# Side-chain changes in a nanobody against a STAS/SEC14 domain protein

The site on this STAS/SEC14 domain-containing protein, from an unclassified Maricaulis, poses a mixed chemical problem. Its largely helical surface places nonpolar side chains among threonines, a histidine and charges of both signs. A binder must cover the nonpolar groups while leaving the polar ones with partners or access to water.

Target sequence: MTYTVAYQSAHRSAELTHHEKVDLQEIHESRKELARVANANSTRGALINILDSEIVAAPVDIIDNVRGLIEELKPGCRLAFVAVPEAQEVISMVVTTVAHGHGAKVMGFADLDEARSWIRGASRPA

Starting nanobody: EVQLVESGGGLVQAGGSLRLSCVASGITLENDLLAWYRQPPGNERDWVATIFREKTWYADSVKGRFTVSRDNAKNTLYLQMNSLEPEDTATYYCWDYDHKIWGQGTLVTVSS

The predicted pose of the binder on its target:
């Protein structure tokens, strides 16, 4: 039990927060719940917060799961990752590979407030 | 027939360098998501590095020491390994995500 999913009406987002070590089973289960919450509330975006966690799944498996998440979310839904600097390499890889050829609105952030602002339609940080 | 074949492994002293090659046949690597993985003796397969288009990504344990590259004319993926440590001892595999195929692996042994 190392994650929570909540609808954040003020940010028009469904927000997934991981804690501690995150394996492939948790990624799979949490992605399904995140999509369910986002779609049930027709959110503008979905946010995956891994500021306080360590991902132990293989990066290619993470790519597969994120592609599946994009396919489950409603068109136009933005997807934000919020991660510490140590995780940014994997997040950059996931974002780059998932966005290719699909025009998906997926971005990585180091700050939760910036991610929430972007989900609401704000310009990307300079 | 689609194949990935790794080569360039061997025995090397700590602090040394090796370059691994992964030659593809039956497919074109240019636009594929390509990765190197390694499996240390008695352990699970660990991600090492990925290349996609003009972008590269590295595991923390190899960042700054290893460089992944691709030569499209030779249809070959490379892993340049510098400043090798005994912990780098493993069988190294190339992986093509788009075609879901692994190479057979090449053994790298780093002695102290």
């Amino acid at each position: 039990m190392t994650y929570t999913v909540a609808y954040q009406s003020a940010h028009r987002s469904a927000e997934l927060t991981h804690h501690e070590k995150v394996d492939l089973q948790e990624i799979h289960e949490s992605r399904k719940e995140l999509a369910r919450v986002a779609n049930a509330n027709s959110t503008r975006g979905a946010l995956i917060n891994i500021l306080d966690s360590e991902i132990v799944a293989a990066p290619v498996d993470i790519i597969d799961n994120v592609r599946g998440l994009i396919e489950e979310l409603k068109p136009g839904c933005r997807l934000a990752f919020v991660a510490v600097p140590e995780a940014q390499e994997v997040i950059s890889m996931v974002v780059t590979t998932v966005a290719h050829g699909h025009g998906a609105k997926v971005m990585g952030f180091a700050d939760l407030d910036e991610a929430r602002s972007w989900i609401r339609g704000a310009s990307r940080p300079a | 027939e689609v194949q990935l074949v790794e080569s360039g492994g061997g025995l090397v002293q700590a602090g040394g360098s090796l370059r691994l090659s992964c030659v593809a046949s039956g497919i074109t690597l240019e636009n594929d998501l390509l990765a190197w993985y390694r499996q240390p003796p008695g352990n699970e397969r660990d991600w090492v590095a990925t290349i996609f288009r003009e972008k590269t990504w590295y595991a923390d344990s190899v960042k700054g020491r290893f460089t992944v590259s691709r030569d499209n004319a030779k249809n070959t993926l490379y892993l340049q390994m510098n400043s090798l440590e005994p912990e780098d001892t493993a069988t190294y595999y190339c992986w093509d995500y788009d075609h879901k195929i692994w190479g057979q692996g090449t053994l790298v042994t780093v002695s102290s």

Numbering is sequential along each chain and follows no antibody scheme. All structures and binding outcomes here come from computational prediction, and none has been measured. Each step modifies the incumbent, the best design so far, and its changes carry forward only if the variant takes that place.

## 1. T50N + K55M

T50N + K55M is predicted to impair binding. In the starting CDR2, Thr50 rests against target Met93, while Lys55 only grazes target Thr96. Asparagine is more polar than threonine and may suit a methionine neighbour less well, but the variant cannot be placed reliably and neither change is tested alone.

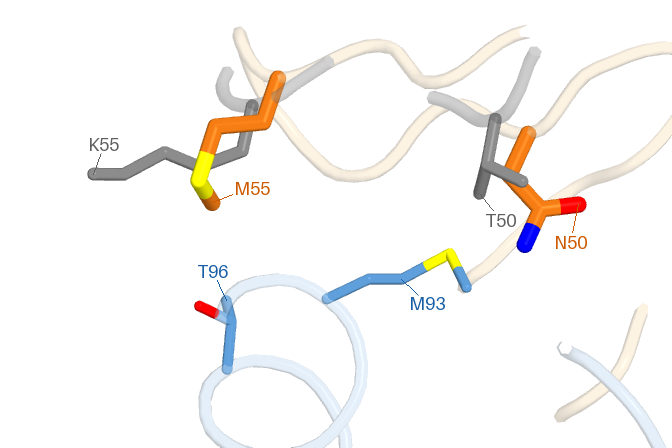
T50N + K55M beside target Met93 and Thr96, with old side chains in gray, new ones in orange and target residues in blue. Each close-up shows one of several predicted models, with close polar atoms joined by dashes; a bond that most other predictions lack is treated as absent in the text.

## 2. L33F

L33F gives a poorer predicted binder than the starting design. Leu33 of CDR1 contacts target Thr97, whereas the phenylalanine variant has no dependable bound model. A larger, rigid ring may not fit the available space.

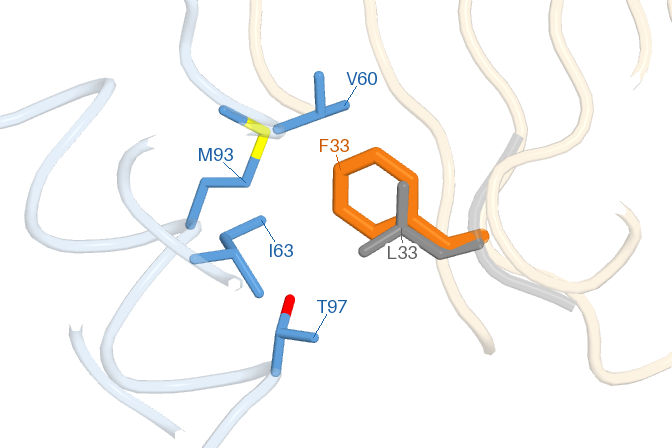
L33F with target Val60, Ile63, Met93 and Thr97.

## 3. Y97I + K100R

With Y97I + K100R, predicted affinity decreases. In CDR3, Tyr97 lies against target Val60, Ile63 and Asp64 and hydrogen-bonds to Asp64 and Arg67, while binder Lys100 forms a salt bridge with Asp64. Arginine keeps the positive charge, but an isoleucine side chain cannot hydrogen-bond. Lost polar contacts are a plausible cause, although the variant's placement is uncertain.

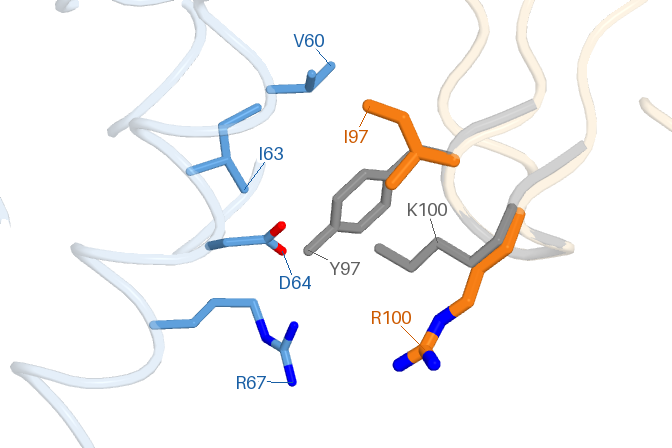
Y97I + K100R laid onto the earlier design's pose, with target Val60, Ile63, Asp64 and Arg67.

## 4. L33A

L33A is predicted to improve binding and becomes the incumbent. Alanine scarcely reaches target Thr97, which leucine contacted, and neighbouring interactions rearrange. The backbone of binder Asn31 gains a hydrogen bond to target His100, and framework Tyr37 gains one to the backbone of target Val60. Binder Phe52 trades target Thr97 for Thr96, and binder Arg53 releases His100. Together with step 2, this suggests that less bulk at position 33 lets the surrounding residues settle more favorably.

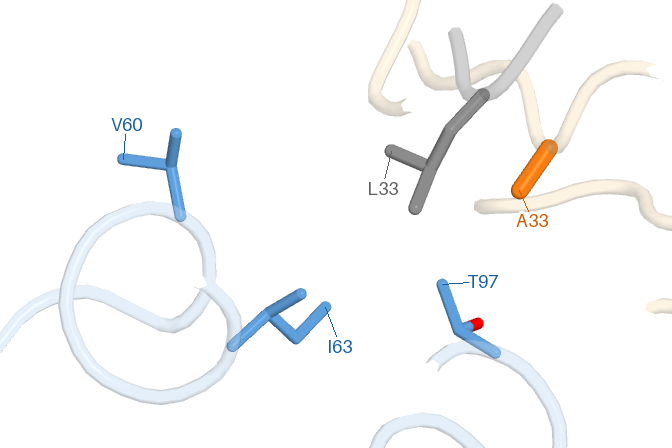
L33A with target Val60, Ile63 and Thr97.

## 5. D98L

D98L is inferior to the incumbent by the score. Asp98 of CDR3 forms a salt bridge with target Arg67, whereas leucine leans on target Thr97 and His100. The binder shifts, losing the hydrogen bonds from its Asn31 and Tyr37, and framework Trp47 moves from target Met93 to Ala58 and Val60. The new packing apparently does not repay the lost polar interactions.

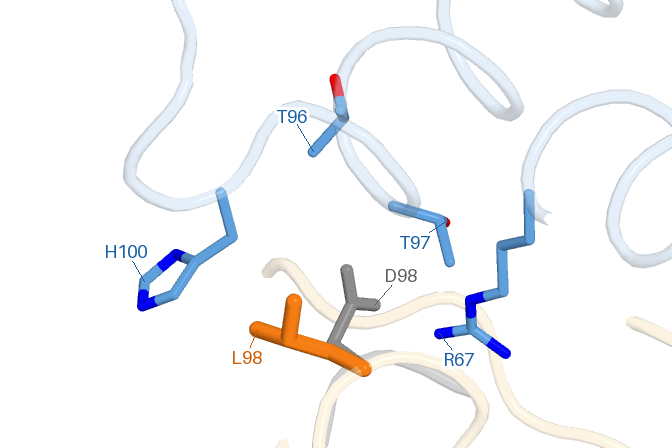
D98L with the old binder laid onto the new pose, showing target Arg67, Thr96, Thr97 and His100.

## 6. Y97D + D98E

Predicted affinity increases with Y97D + D98E, and both changes join L33A in the incumbent. Binder Tyr97 covers target Val60, Ile63 and Thr97 and reaches Arg67 with a backbone hydrogen bond. Its replacement, Asp97, takes over the Arg67 salt bridge from position 98, where glutamate merely brushes target His100.

Binder Phe52 regains target Thr97, and Arg53 replaces Asn31 as the hydrogen-bond partner of His100. Binder Lys100 loses target Asp64 and sits near the like-charged Arg67. Position 97 may be the better place for a carboxylate facing that arginine, but this step does not separate the two changes.

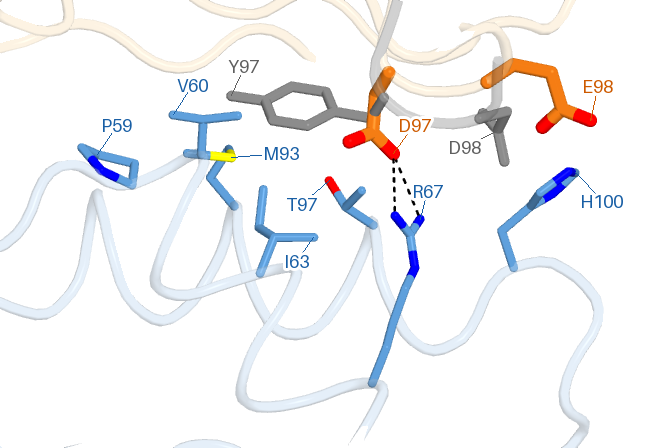
Y97D + D98E with target Pro59, Val60, Ile63, Arg67, Met93, Thr97 and His100.

## 7. F52E + D97L

F52E + D97L is a far poorer predicted binder. The incumbent's Phe52, in CDR2, spans target Thr96, Thr97 and His100, and its Asp97 pairs with target Arg67. No reliable complex emerges for the variant. Burying a charge at 52, removing one at 97, or both could be responsible.

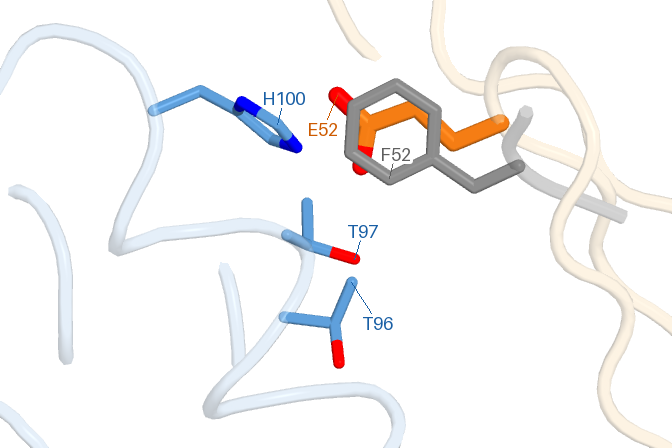
F52E with target Thr96, Thr97 and His100.

## 8. R53Q

R53Q leaves predicted affinity essentially unchanged, so the incumbent stays. Arg53 of CDR2 hydrogen-bonds to target His100, which the shorter glutamine hardly reaches. That bond appears to contribute little.

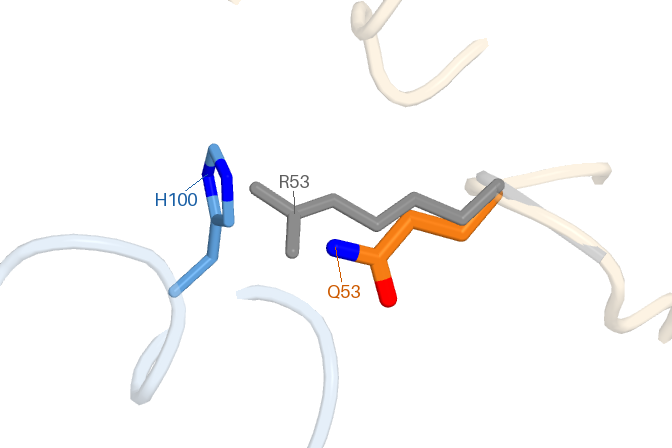
R53Q beside target His100.

## 9. Y58S

Y58S is comparable to the incumbent by the score and is not retained. Tyrosine and serine at this CDR2 position both hydrogen-bond to target Glu89 through the binder's main chain, which probably explains why the ring is dispensable.

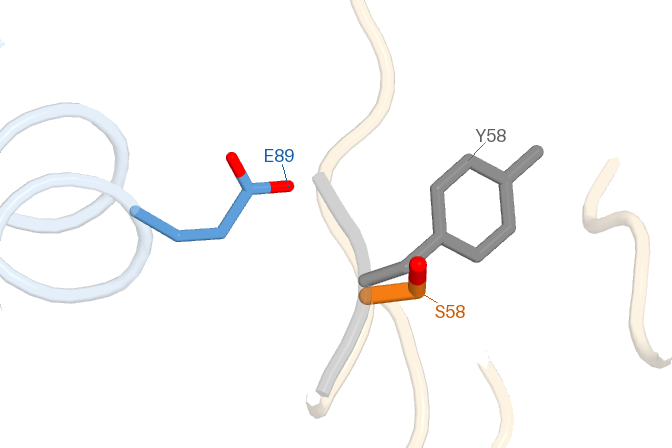
Y58S beside target Glu89.

## 10. Y58K + D97S

Y58K + D97S is predicted to impair binding severely. Binder Lys58 preserves the main-chain bond to target Glu89, but Ser97 offers target Arg67 only a backbone hydrogen bond in place of a salt bridge. Binder Glu98 now pairs with Arg67, Ala33 contacts target Thr97, and Lys100 no longer sits close to the arginine. These apparent compensations fall short, suggesting that the exact position of the acid matters, though a cost from Lys58 cannot be excluded.

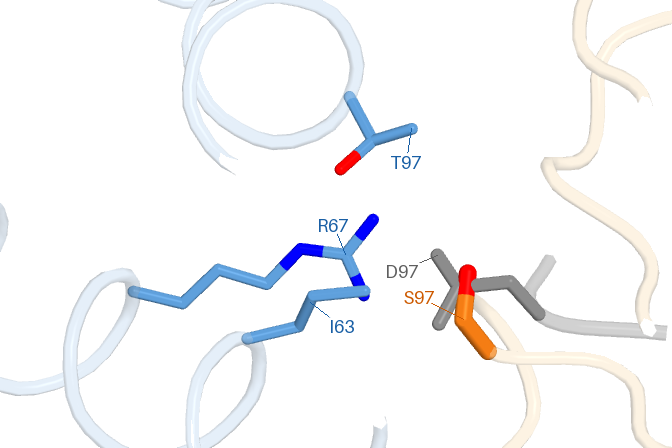
D97S with target Ile63, Arg67 and Thr97.

## 11. K55H + D97G

Predicted affinity decreases sharply with K55H + D97G. Binder Lys55 makes only marginal contact with target Thr96, whereas Asp97 holds target Arg67. Glycine removes that charge and can loosen a loop, making it the likelier cause, but the variant has no trustworthy bound structure to confirm this.

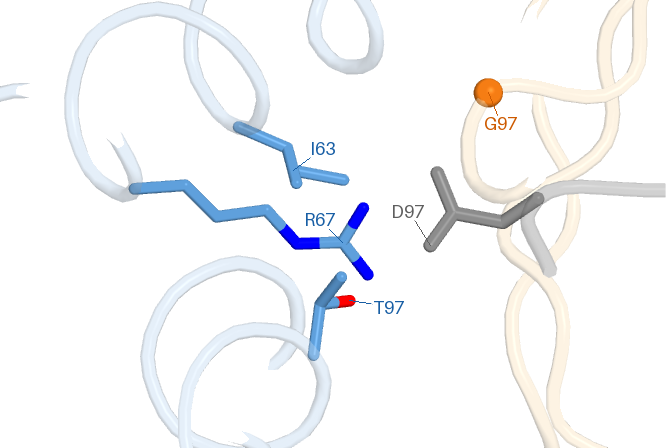
D97G with target Ile63, Arg67 and Thr97.

## 12. N31S + Y58E

N31S + Y58E is far inferior by the score. In this incumbent, Asn31 has no consistent target contact, and the Tyr58 backbone bonds to target Glu89. A glutamate at 58 could repel that acid. The variant's position is unresolved, however, and the serine may also contribute.

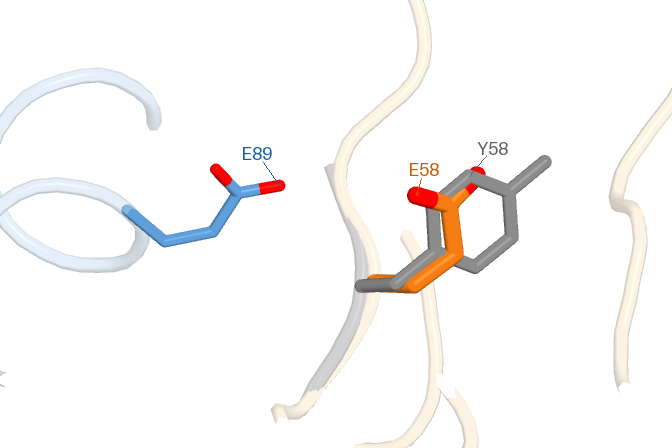
Y58E laid onto the earlier design's pose, beside target Glu89.

## 13. F52L

F52L yields a better predicted binder and is carried forward. Leucine keeps the contacts with target Thr96 and His100 but gives up Thr97, and the backbone of binder Asn31 again bonds to His100. A smaller side chain that remains nonpolar may allow CDR1 to approach the histidine.

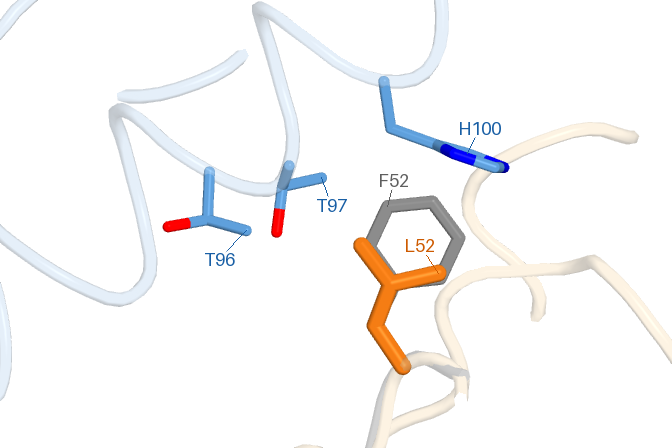
F52L with target Thr96, Thr97 and His100.

## 14. N31D

N31D is neutral for predicted binding, and the incumbent keeps asparagine. Both residues bond to target His100 through their backbone, an interaction that need not depend on the side chain.

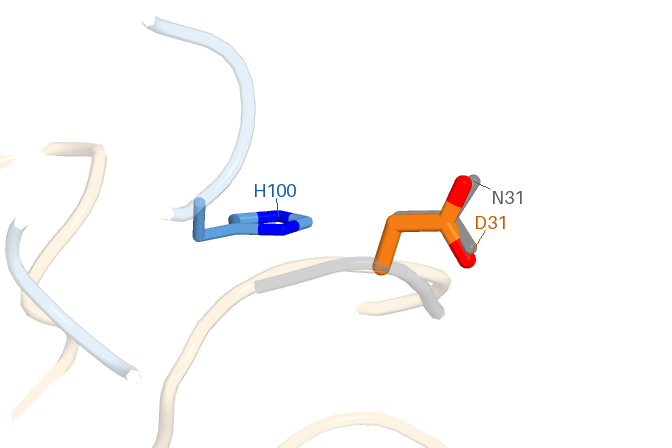
N31D beside target His100.

## 15. L52R + K100D

With L52R + K100D, predicted affinity decreases greatly. Binder Leu52 sits against target Thr96 and His100, and Lys100 lies near target Arg67. Aspartate should in principle relieve that repulsion, so suspicion falls on the long, charged arginine at 52, echoing the glutamate in step 7. This remains an inference, since the changes come together and the variant cannot be positioned with confidence.

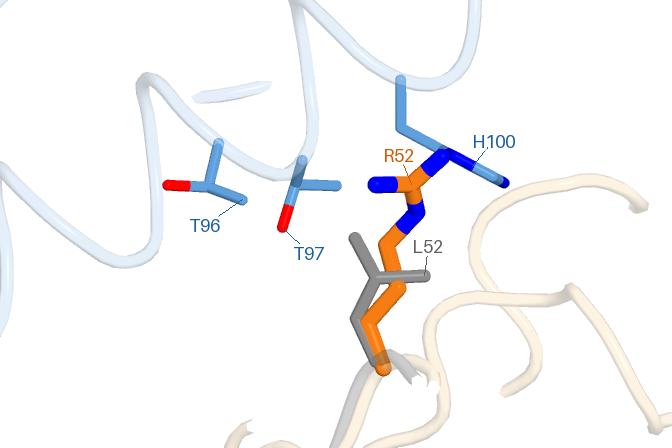
L52R laid onto the earlier design's pose, with target Thr96, Thr97 and His100.

## 16. D97W

D97W produces a much poorer predicted binder. Tryptophan spreads over target Val60, Ile63, Arg67 and Thr97 and makes a backbone hydrogen bond to Arg67, but the salt bridge disappears. Framework Trp47 also loses target Val90, and framework Trp102 loses Val60. This single change isolates the value of Asp97: broader packing seems unable to replace a compact, complementary charge.

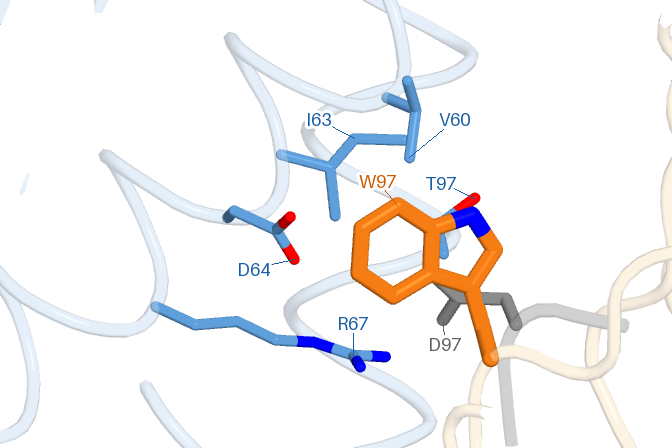
D97W with target Val60, Ile63, Asp64, Arg67 and Thr97.

## 17. T50Y + K100R

T50Y + K100R is far inferior to the incumbent by the score. Binder Thr50 contacts target Met93, while tyrosine also reaches Val60, Ile63 and Thr97. Binder Arg100 gains a salt bridge with target Asp64 but remains near Arg67. Meanwhile, binder Tyr37 and Trp57 lose their hydrogen bonds to target Val60 and Ser92, respectively, and Trp47 parts from target Val90. The added bulk may displace these established contacts, although neither change is isolated.

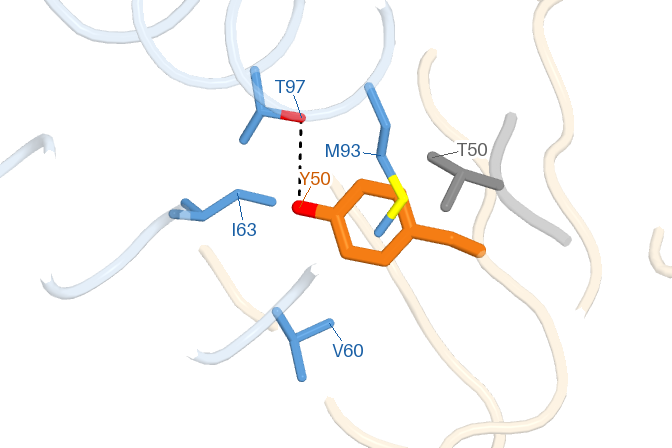
T50Y with target Val60, Ile63, Met93 and Thr97.

## The resulting design and the target's preferences

The best design carries L33A + F52L + Y97D + D98E. It is a far better predicted binder than the starting nanobody, and its interface is modelled with confidence.

Final sequence: EVQLVESGGGLVQAGGSLRLSCVASGITLENDALAWYRQPPGNERDWVATILREKTWYADSVKGRFTVSRDNAKNTLYLQMNSLEPEDTATYYCWDDEHKIWGQGTLVTVSS

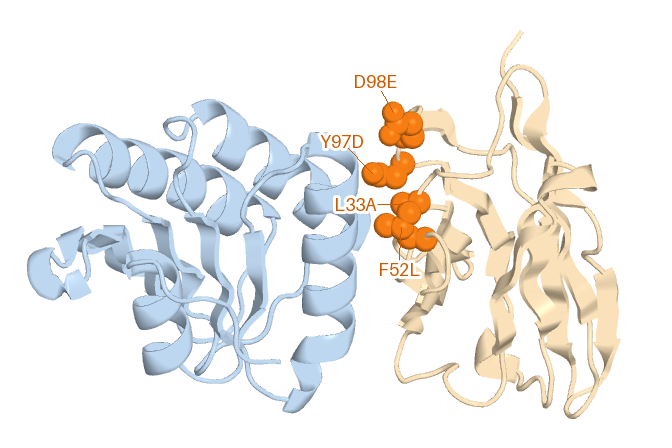
The final complex, with the target in pale blue, the binder in pale orange and side chains that differ from the start as orange spheres.

The predictions favor an interface built around aromatic residues. Binder Tyr37, Trp95 and Trp102 gather at target Val60, Trp47 covers target Pro59, Val90 and Met93, and Trp57 lies along target Glu89, Ser92, Met93 and Thr96. Binder Lys63 adds a salt bridge to Glu89. None of these binder residues is varied here, so their importance is inferred from contacts alone.

Among the positions tested, the predictions favor aspartate at binder 97 opposite target Arg67, a small residue at 33, and a moderate nonpolar side chain at 52 against target Thr96 and His100. Threonine remains the best-supported choice at 50. Binder positions 31 and 58, which bond through their backbones, tolerate aspartate and serine respectively, and 53 tolerates glutamine.

The predictions argue against enlarging position 33 or trading the Arg67 salt bridge for nonpolar contact. With less certainty, because the evidence comes from paired changes, they also disfavor a charge at 52, a large ring at 50 and an acid at 58 near target Glu89.